The starting design is a 121-residue nanobody against a (2Fe-2S) ferredoxin domain-containing protein from Sporocytophaga. Every structure and binding effect described here is a computed prediction, and none has been measured.

Starting nanobody: QVQLQESGGGLVQAGGSLRLSCAASGTISSDYVGGWYRQAPGKEREFVAAINDDGRTAYADSVKGRFTISRDNAKNTVYLQMNSLKPEDTAVYYCAVYDPRRRYYGYKEYWGQGTQVTVSS

Target, possibly one domain of the full protein: MSKEPKKPEKIFYVCTGSKCKKKGGKLIQKSLKGLIKENKLRNLAVIKTGCTDRCKLGPVVCVQPENSWHFFMDVQKAAGLLEEIHEEKNKE

Structure prediction before any mutation:
Amino acid sequence: MSKEPKKPEKIFYVCTGSKCKKKGGKLIQKSLKGLIKENKLRNLAVIKTGCTDRCKLGPVVCVQPENSWHFFMDVQKAAGLLEEIHEEKNKE
Amino acid sequence: QVQLQESGGGLVQAGGSLRLSCAASGTISSDYVGGWYRQAPGKEREFVAAINDDGRTAYADSVKGRFTISRDNAKNTVYLQMNSLKPEDTAVYYCAVYDPRRRYYGYKEYWGQGTQVTVSS
Repeated sequence: MSKEPKKPEKIFYVCTGSKCKKKGGKLIQKSLKGLIKENKLRNLAVIKTGCTDRCKLGPVVCVQPENSWHFFMDVQKAAGLLEEIHEEKNKE
Repeated sequence: QVQLQESGGGLVQAGGSLRLSCAASGTISSDYVGGWYRQAPGKEREFVAAINDDGRTAYADSVKGRFTISRDNAKNTVYLQMNSLKPEDTAVYYCAVYDPRRRYYGYKEYWGQGTQVTVSS
């Protein structure tokens, strides 16, 4: 094979456990996944997680590998975070 | 480097009030999240309250209606007003600050040393 599938460089872990789901975690996960697919951002991925001890600060998004935690998220903040990460990568 | 200085703990009778303060020194982004946790002897650390930069708050069920978290952005200080205190509120209270300005290359969580709150009956 002359090409291998591209592995994600950054992963958004989105809490969709019951407490985070009621605050919109599922909507955030779906929105990020859709924006990544629509804009063909093959270096980024979204993975669902269950509740953590931080669900009271929800909705929660964690970005790896840098281990950054984002609390009180909504769809608009998540889209902005995605754009900032994409712009930072392009400057490198 | 950010350092957190907690103050306001002490001994108080049940039904009394205390106000905890947590001042952050050093360079911190304006959109930090401030929070308070507590740990009683022999128990796991538990969440108490948190406040976002836009004023949204979250509270543990056990403290709702009795505790109020607030912040002074000019001083980078987070407060916890504790009213109607009960003996079960006895714990070491820890300030936490979550600084997202390093979200791409160095996200940081900062923790205070803790301040003792003892509520006697």

Numbering runs sequentially along each chain and follows no antibody scheme. The binder gathers V33 from CDR1 and A50, N52, R56 and A58 from CDR2 around target F72, while framework F47 rests on target K56 and L57. CDR3 covers the target stretch from S68 to F71 and reaches the helix carrying E84, I85 and E88. Binder D54, D61 and E109 form salt bridges with target K77, K56 and R54, respectively. This is the first working design.

Step 1 makes Y107L in CDR3, where the tyrosine lies against target S68 and W69. The modelled interface deteriorates. The variant cannot be placed reliably, so its contacts are unknown, but a branched leucine may be a poor substitute for a flat ring beside tryptophan.

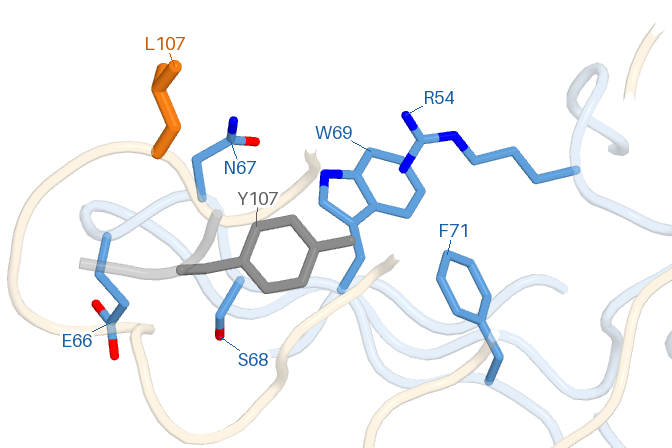
Y107L is overlaid on the earlier pose, with the old side chain in gray, the new one in orange and target residues, including S68 and W69, in blue. Dashes in these pictures mark polar contacts in a single prediction; the text counts only contacts that most of the models share.

Step 2 combines I28L in CDR1 with D54E and A58R in CDR2. I28 has no persistent contact, D54 pairs with target K77, and A58 touches target F72. The modelled interface is essentially unchanged, and the mutations are not kept. E54 preserves the salt bridge, while R58 stays against F72 and hydrogen-bonds to the backbone of target G58. The bridge from binder D61 to target K56 disappears, perhaps cancelling that gain.

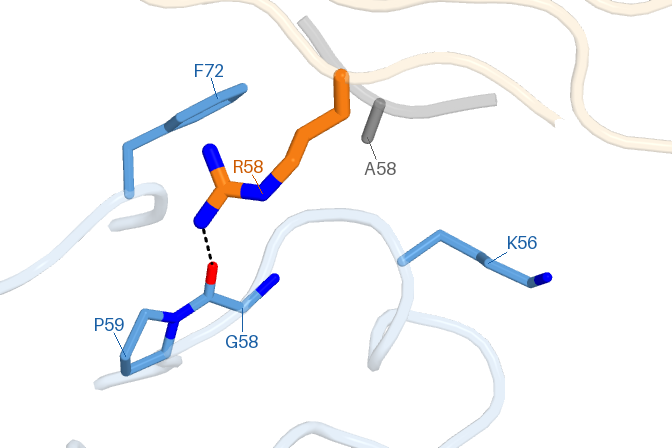
A58R is shown with target K56, G58, P59 and F72.

Step 3 alters CDR2 with D53N, R56P and Y59W. D53 and Y59 only graze target K77 and K56, respectively, whereas R56 lies against target F72 and hydrogen-bonds to its backbone. The modelled interface deteriorates sharply, leaving no dependable pose. Proline cannot donate that bond and also constrains the loop, which makes it a plausible cause, although the three effects cannot be separated.

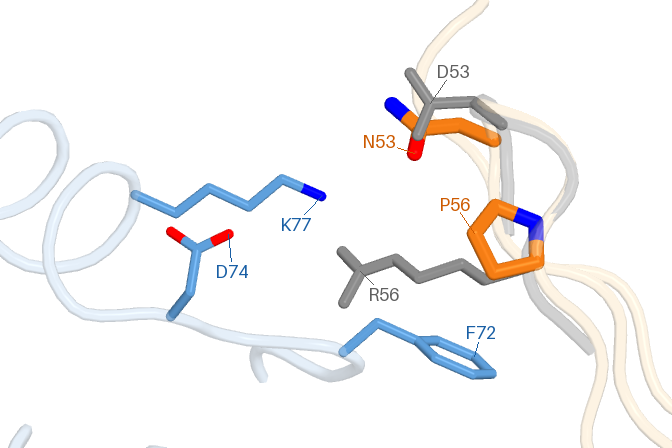
R56P and D53N are overlaid on the earlier pose near target F72, D74 and K77.

Step 4 joins R56P to the CDR3 mutations Y98L and Y107V. On the target, R56 holds F72, Y98 touches L57 and F71, and Y107 covers S68 and W69. A large deterioration of the modelled interface follows, and the binder's position is uncertain. Shortening all three side chains probably removes too much cover from the target's aromatic stretch.

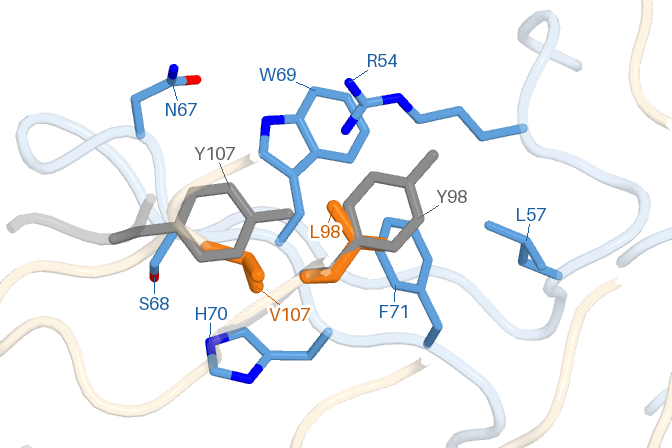
Y107V and Y98L are laid onto the earlier pose beside target L57, S68, W69 and F71.

Step 5 introduces N52Q and Y59P in CDR2 and P100T in CDR3. N52 sits against target F72, while Y59 and P100 merely brush target K56 and H70. The modelled interface deteriorates severely, with no trustworthy placement. A longer amide could crowd F72, or proline could distort the backbone at binder position 59, but neither is tested alone.

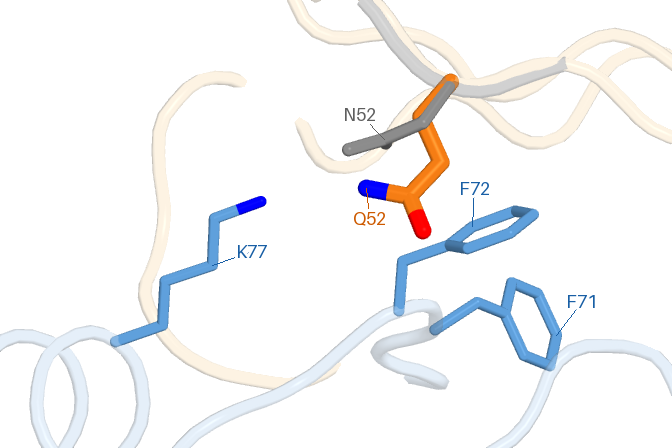
N52Q is superimposed on the earlier pose with target F71, F72 and K77.

Step 6 brings D53E in CDR2 together with Y104P and Y105K in CDR3. D53 skims target K77, and Y105 skims target E66 and E88. Y104 hydrogen-bonds to target E84 and rests along E84, I85 and E88. The modelled interface holds about level, so the working design stays as it is. P104 has no lasting contact, but E53 forms a salt bridge with K77 and K105 forms one with E88. The new charge pairs may compensate for the lost tyrosine packing.

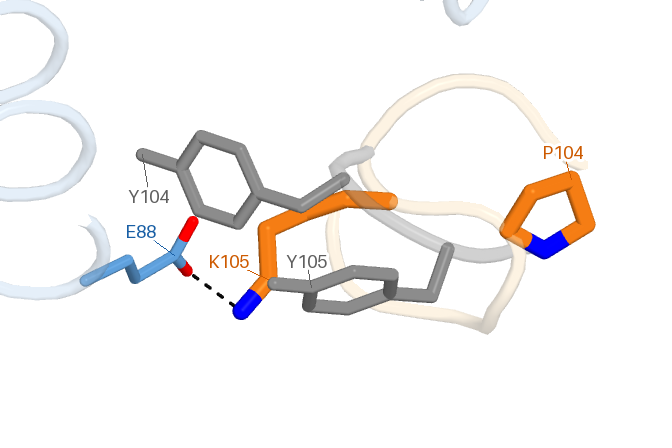
Y104P and Y105K appear near target E88, with the old binder laid onto the new pose.

Step 7 makes D53E and T57R in CDR2 and P100Y in CDR3. The old residues have only glancing contact with target K77, F72 and H70, respectively. The modelled interface improves, and all three mutations enter the working design. E53 reaches K77 for a salt bridge, while R57 remains marginal. Y100 settles against target W69 and H70 and hydrogen-bonds to the W69 backbone, and binder Y104 gains contact with target K10. The longer acid and the added ring both seem useful, though the credit cannot be divided.

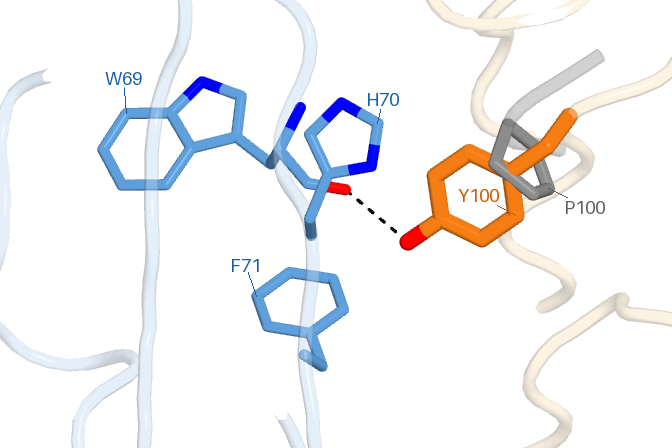
P100Y is shown beside target W69, H70 and F71.

Step 8 applies G34A in CDR1 with Y100P and Y104T in CDR3. G34 has no regular partner, Y100 holds target W69 and H70, and Y104 now touches target K10, E66, L81 and I85. Here the modelled interface deteriorates. None of the new residues keeps a stable contact, and binder K64 comes close to the similarly charged target K56. Losing both rings with nothing in exchange is the likely cost.

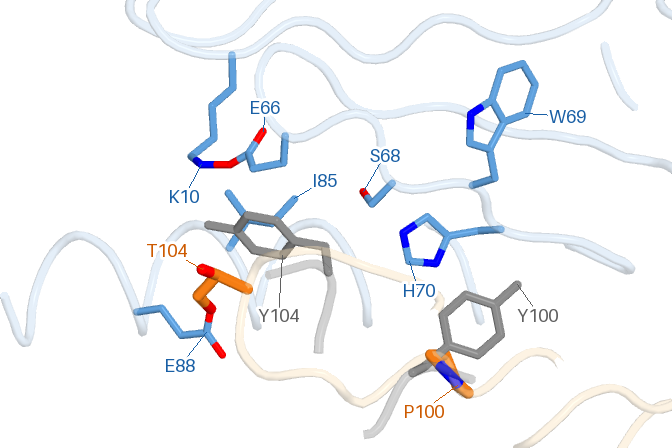
Y104T and Y100P are shown with target K10, E66, W69, H70 and I85.

Step 9 is the single mutation E109N, at the CDR3 glutamate that pairs with target R54. The modelled interface deteriorates greatly, and no reliable arrangement emerges. Asparagine is both shorter and neutral, which suggests that an acid able to reach R54 is an important anchor.

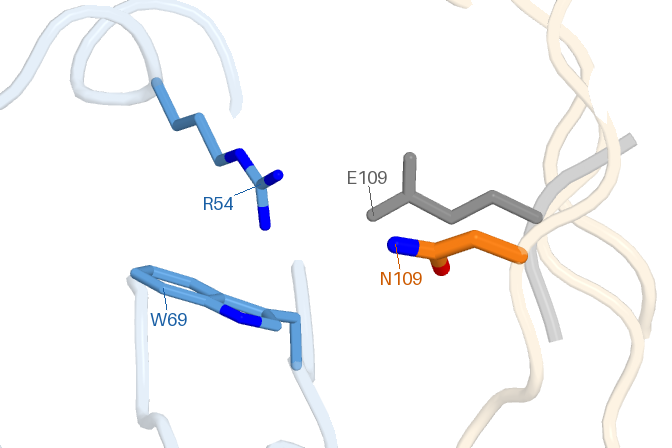
E109N is shown near target R54 and W69.

Step 10 makes V33I in CDR1, adding one carbon to a side chain that touches target F72. The result is a deterioration of the modelled interface. I33 contacts both F71 and F72, but binder Y100 loses its packing with target W69, Y107 its contact with target S68, and E109 its bridge to target R54. The extra bulk seems to shift how CDR3 sits, so a local gain costs contacts elsewhere.

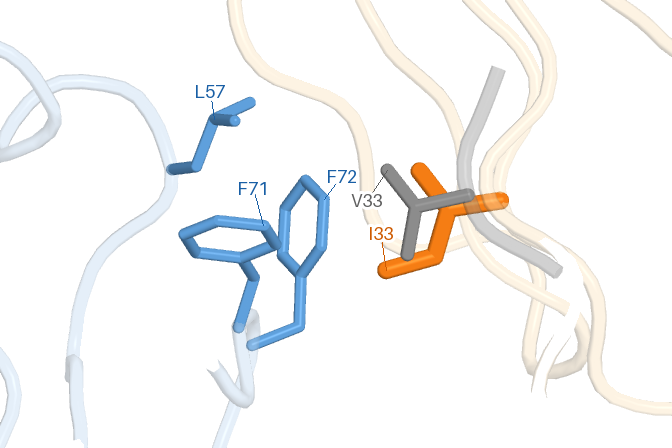
V33I is shown with target L57, F71 and F72.

Step 11 combines A50S and N52Q in CDR2 with Y107D in CDR3. A50 nestles against target L57 and F72, and N52 also meets F72. Y107 covers target S68 and W69 and, in this working design, hydrogen-bonds to target R54. The modelled interface deteriorates heavily, and the pose is unresolved. A hydroxyl in a hydrophobic spot and a short acid in place of a ring could each weaken packing, as could the longer amide.

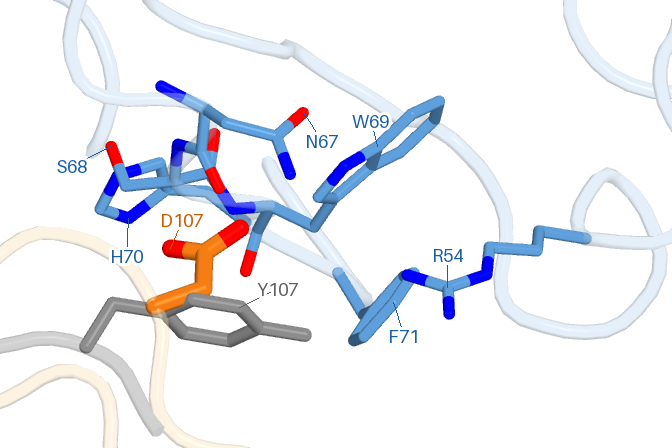
Y107D is overlaid on the earlier pose near target R54, S68 and W69.

Step 12 makes Y100F, R103K and Y104F in CDR3. Y100 lies on target W69 and H70 and bonds to the W69 backbone, R103 touches target E84 near K91, and Y104 contacts target K10, E66, L81 and I85. Although each swap is conservative, the modelled interface deteriorates sharply and yields no credible pose. Phenylalanine lacks the hydroxyl for the bond to W69, but the contacts do not clearly explain so large a loss.

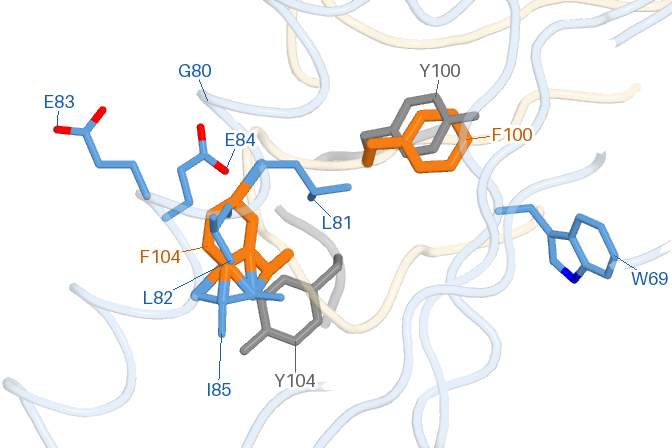
Y104F and Y100F are shown with target W69, L81, E84 and I85.

Step 13 replaces three CDR3 tyrosines through Y98R, Y105L and Y107N. On the target, Y98 touches F71, Y105 touches E66, and Y107 engages R54, S68 and W69. Deterioration of the modelled interface is severe, and the binder finds no definite position. Lost aromatic packing is a reasonable explanation, consistent with the other replacements of Y107.

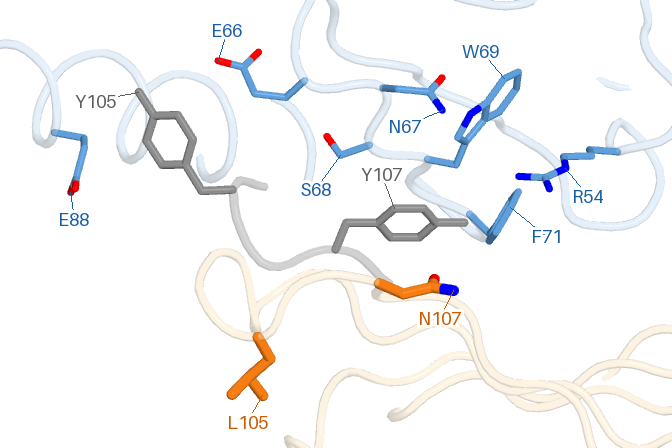
Y107N and Y105L are laid onto the earlier pose beside target R54, E66, S68 and W69.

Step 14 introduces A50F and R56M in CDR2 and Y100H in CDR3. A50 meets target L57 and F72, R56 holds F72 and now bridges to target D74, and Y100 engages target W69 and H70. The modelled interface deteriorates by a wide margin, with the docking too uncertain to show contacts. Phenylalanine may overfill the alanine's space, and methionine cannot reproduce the arginine's polar bonds. The histidine's share is unknown.

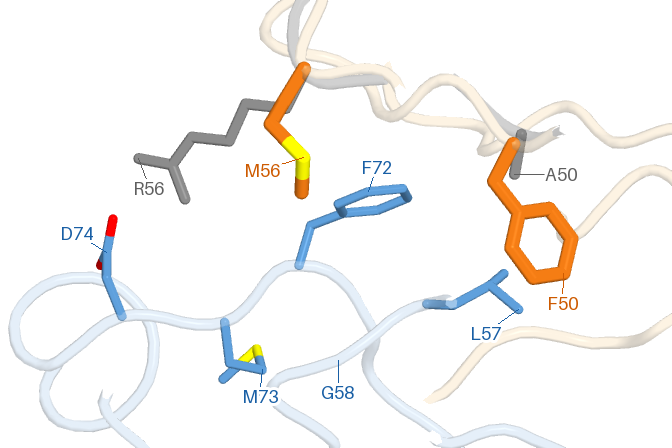
R56M and A50F are superimposed on the earlier pose with target L57, F72 and D74.

Step 15 makes R103H alone, at the CDR3 arginine that leans on target E84 and lies near the positive target K91. The modelled interface improves, and H103 joins the working design. The histidine hydrogen-bonds to E84, and neighbouring binder Y104 gains packing against that glutamate. A shorter, mostly neutral side chain probably helps by engaging E84 without repelling K91.

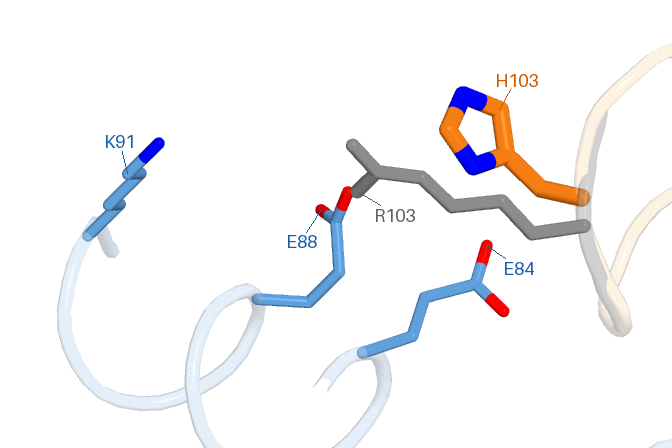
R103H is shown with target E84, E88 and K91.

Step 16 combines A50G in CDR2 with Y104R and Y105G in CDR3. A50 touches target L57 and F72, and Y105 touches target E88. Y104 spreads across target K10, E66, L81, E84 and I85, with its backbone bonded to target S68. The modelled interface deteriorates steeply. G50 scarcely reaches its former partners, and neither R104 nor G105 holds a contact. Binder H103 loses its bond to E84, although binder R102 now leans on that residue. Giving up packing at two separate patches is the probable cause.

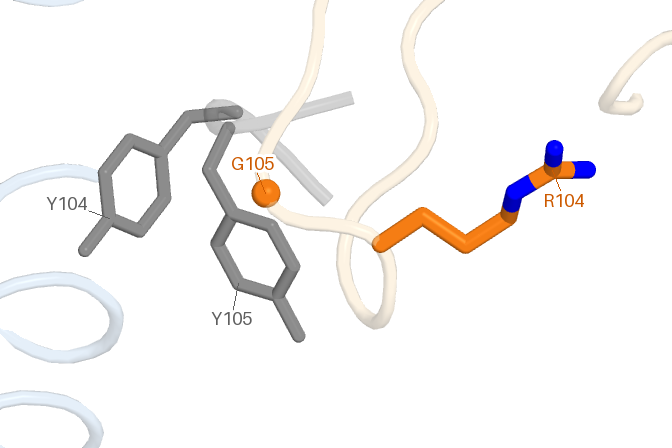
Y104R and Y105G are shown with the old binder laid onto the new pose and no target residue near enough to draw.

Step 17 makes H103R, Y104P and Y105R in CDR3. H103 bonds to target E84, Y104 has its broad contact with target K10, E66, S68 and the helix, and Y105 rests on target E88. The modelled interface improves, and all three mutations are kept. R103 is again near target K91, and P104 only grazes E88. R105, despite lying close to the positive K10, forms a salt bridge with E66, lies along target I85 and E88, and bonds to E88 through its own backbone. Binder R102 gains packing and a salt bridge with E84. Proline may reshape the loop so that these two arginines reach the acids, though no mutation is isolated here.

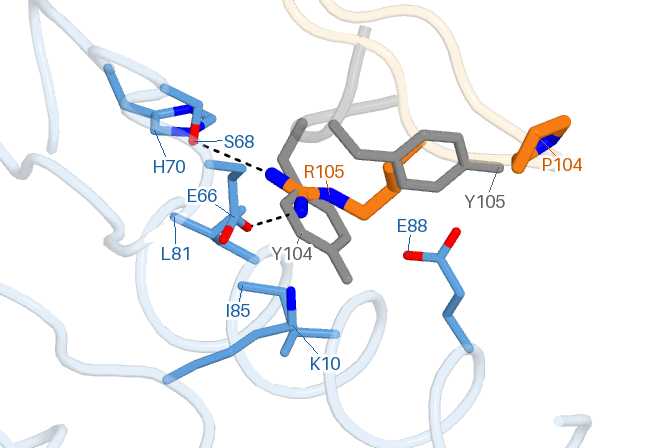
Y105R and Y104P are shown with target K10, E66, I85 and E88.

The design from step 17 is the best overall, with a confidently predicted interface that is greatly improved over the start. It carries D53E, T57R, P100Y, Y104P and Y105R, and position 103 is back to its original arginine.

Final nanobody: QVQLQESGGGLVQAGGSLRLSCAASGTISSDYVGGWYRQAPGKEREFVAAINEDGRRAYADSVKGRFTISRDNAKNTVYLQMNSLKPEDTAVYYCAVYDYRRRPRGYKEYWGQGTQVTVSS

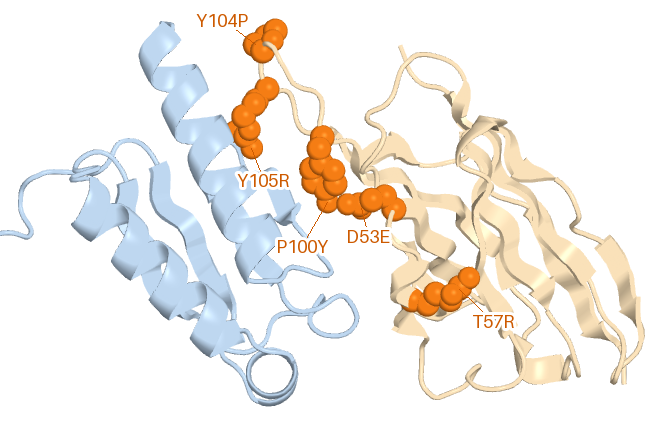
The whole final complex shows the target in pale blue and the binder in pale orange, with side chains that differ from the start as orange spheres.

The predictions favor a binder that fits closely around target F72, using compact V33 and A50 alongside N52, A58 and an R56 that bonds to the F72 backbone and pairs with target D74. Binder F47 covers the nearby target K56 and L57. Along target S68 to F71, the preference is for tyrosines at binder positions 98, 100 and 107, though only 107 is tested alone.

Around this core, the predictions favor complementary charges. Binder acids at 53 and 54 face target K77, D61 faces target K56, and E109, the best-supported case, faces target R54. Near target E66, E84 and E88, CDR3 can use either H103 with tyrosine packing at 104 or, better in these models, P104 with arginines at 102 and 105.

The predictions disfavor extra bulk at binder position 33, a short neutral residue at 109 and loss of the ring at 107. Combinations that replace A50, N52, R56, Y98 or Y100 also fare poorly, as do those that remove Y104 without providing a salt bridge from position 105.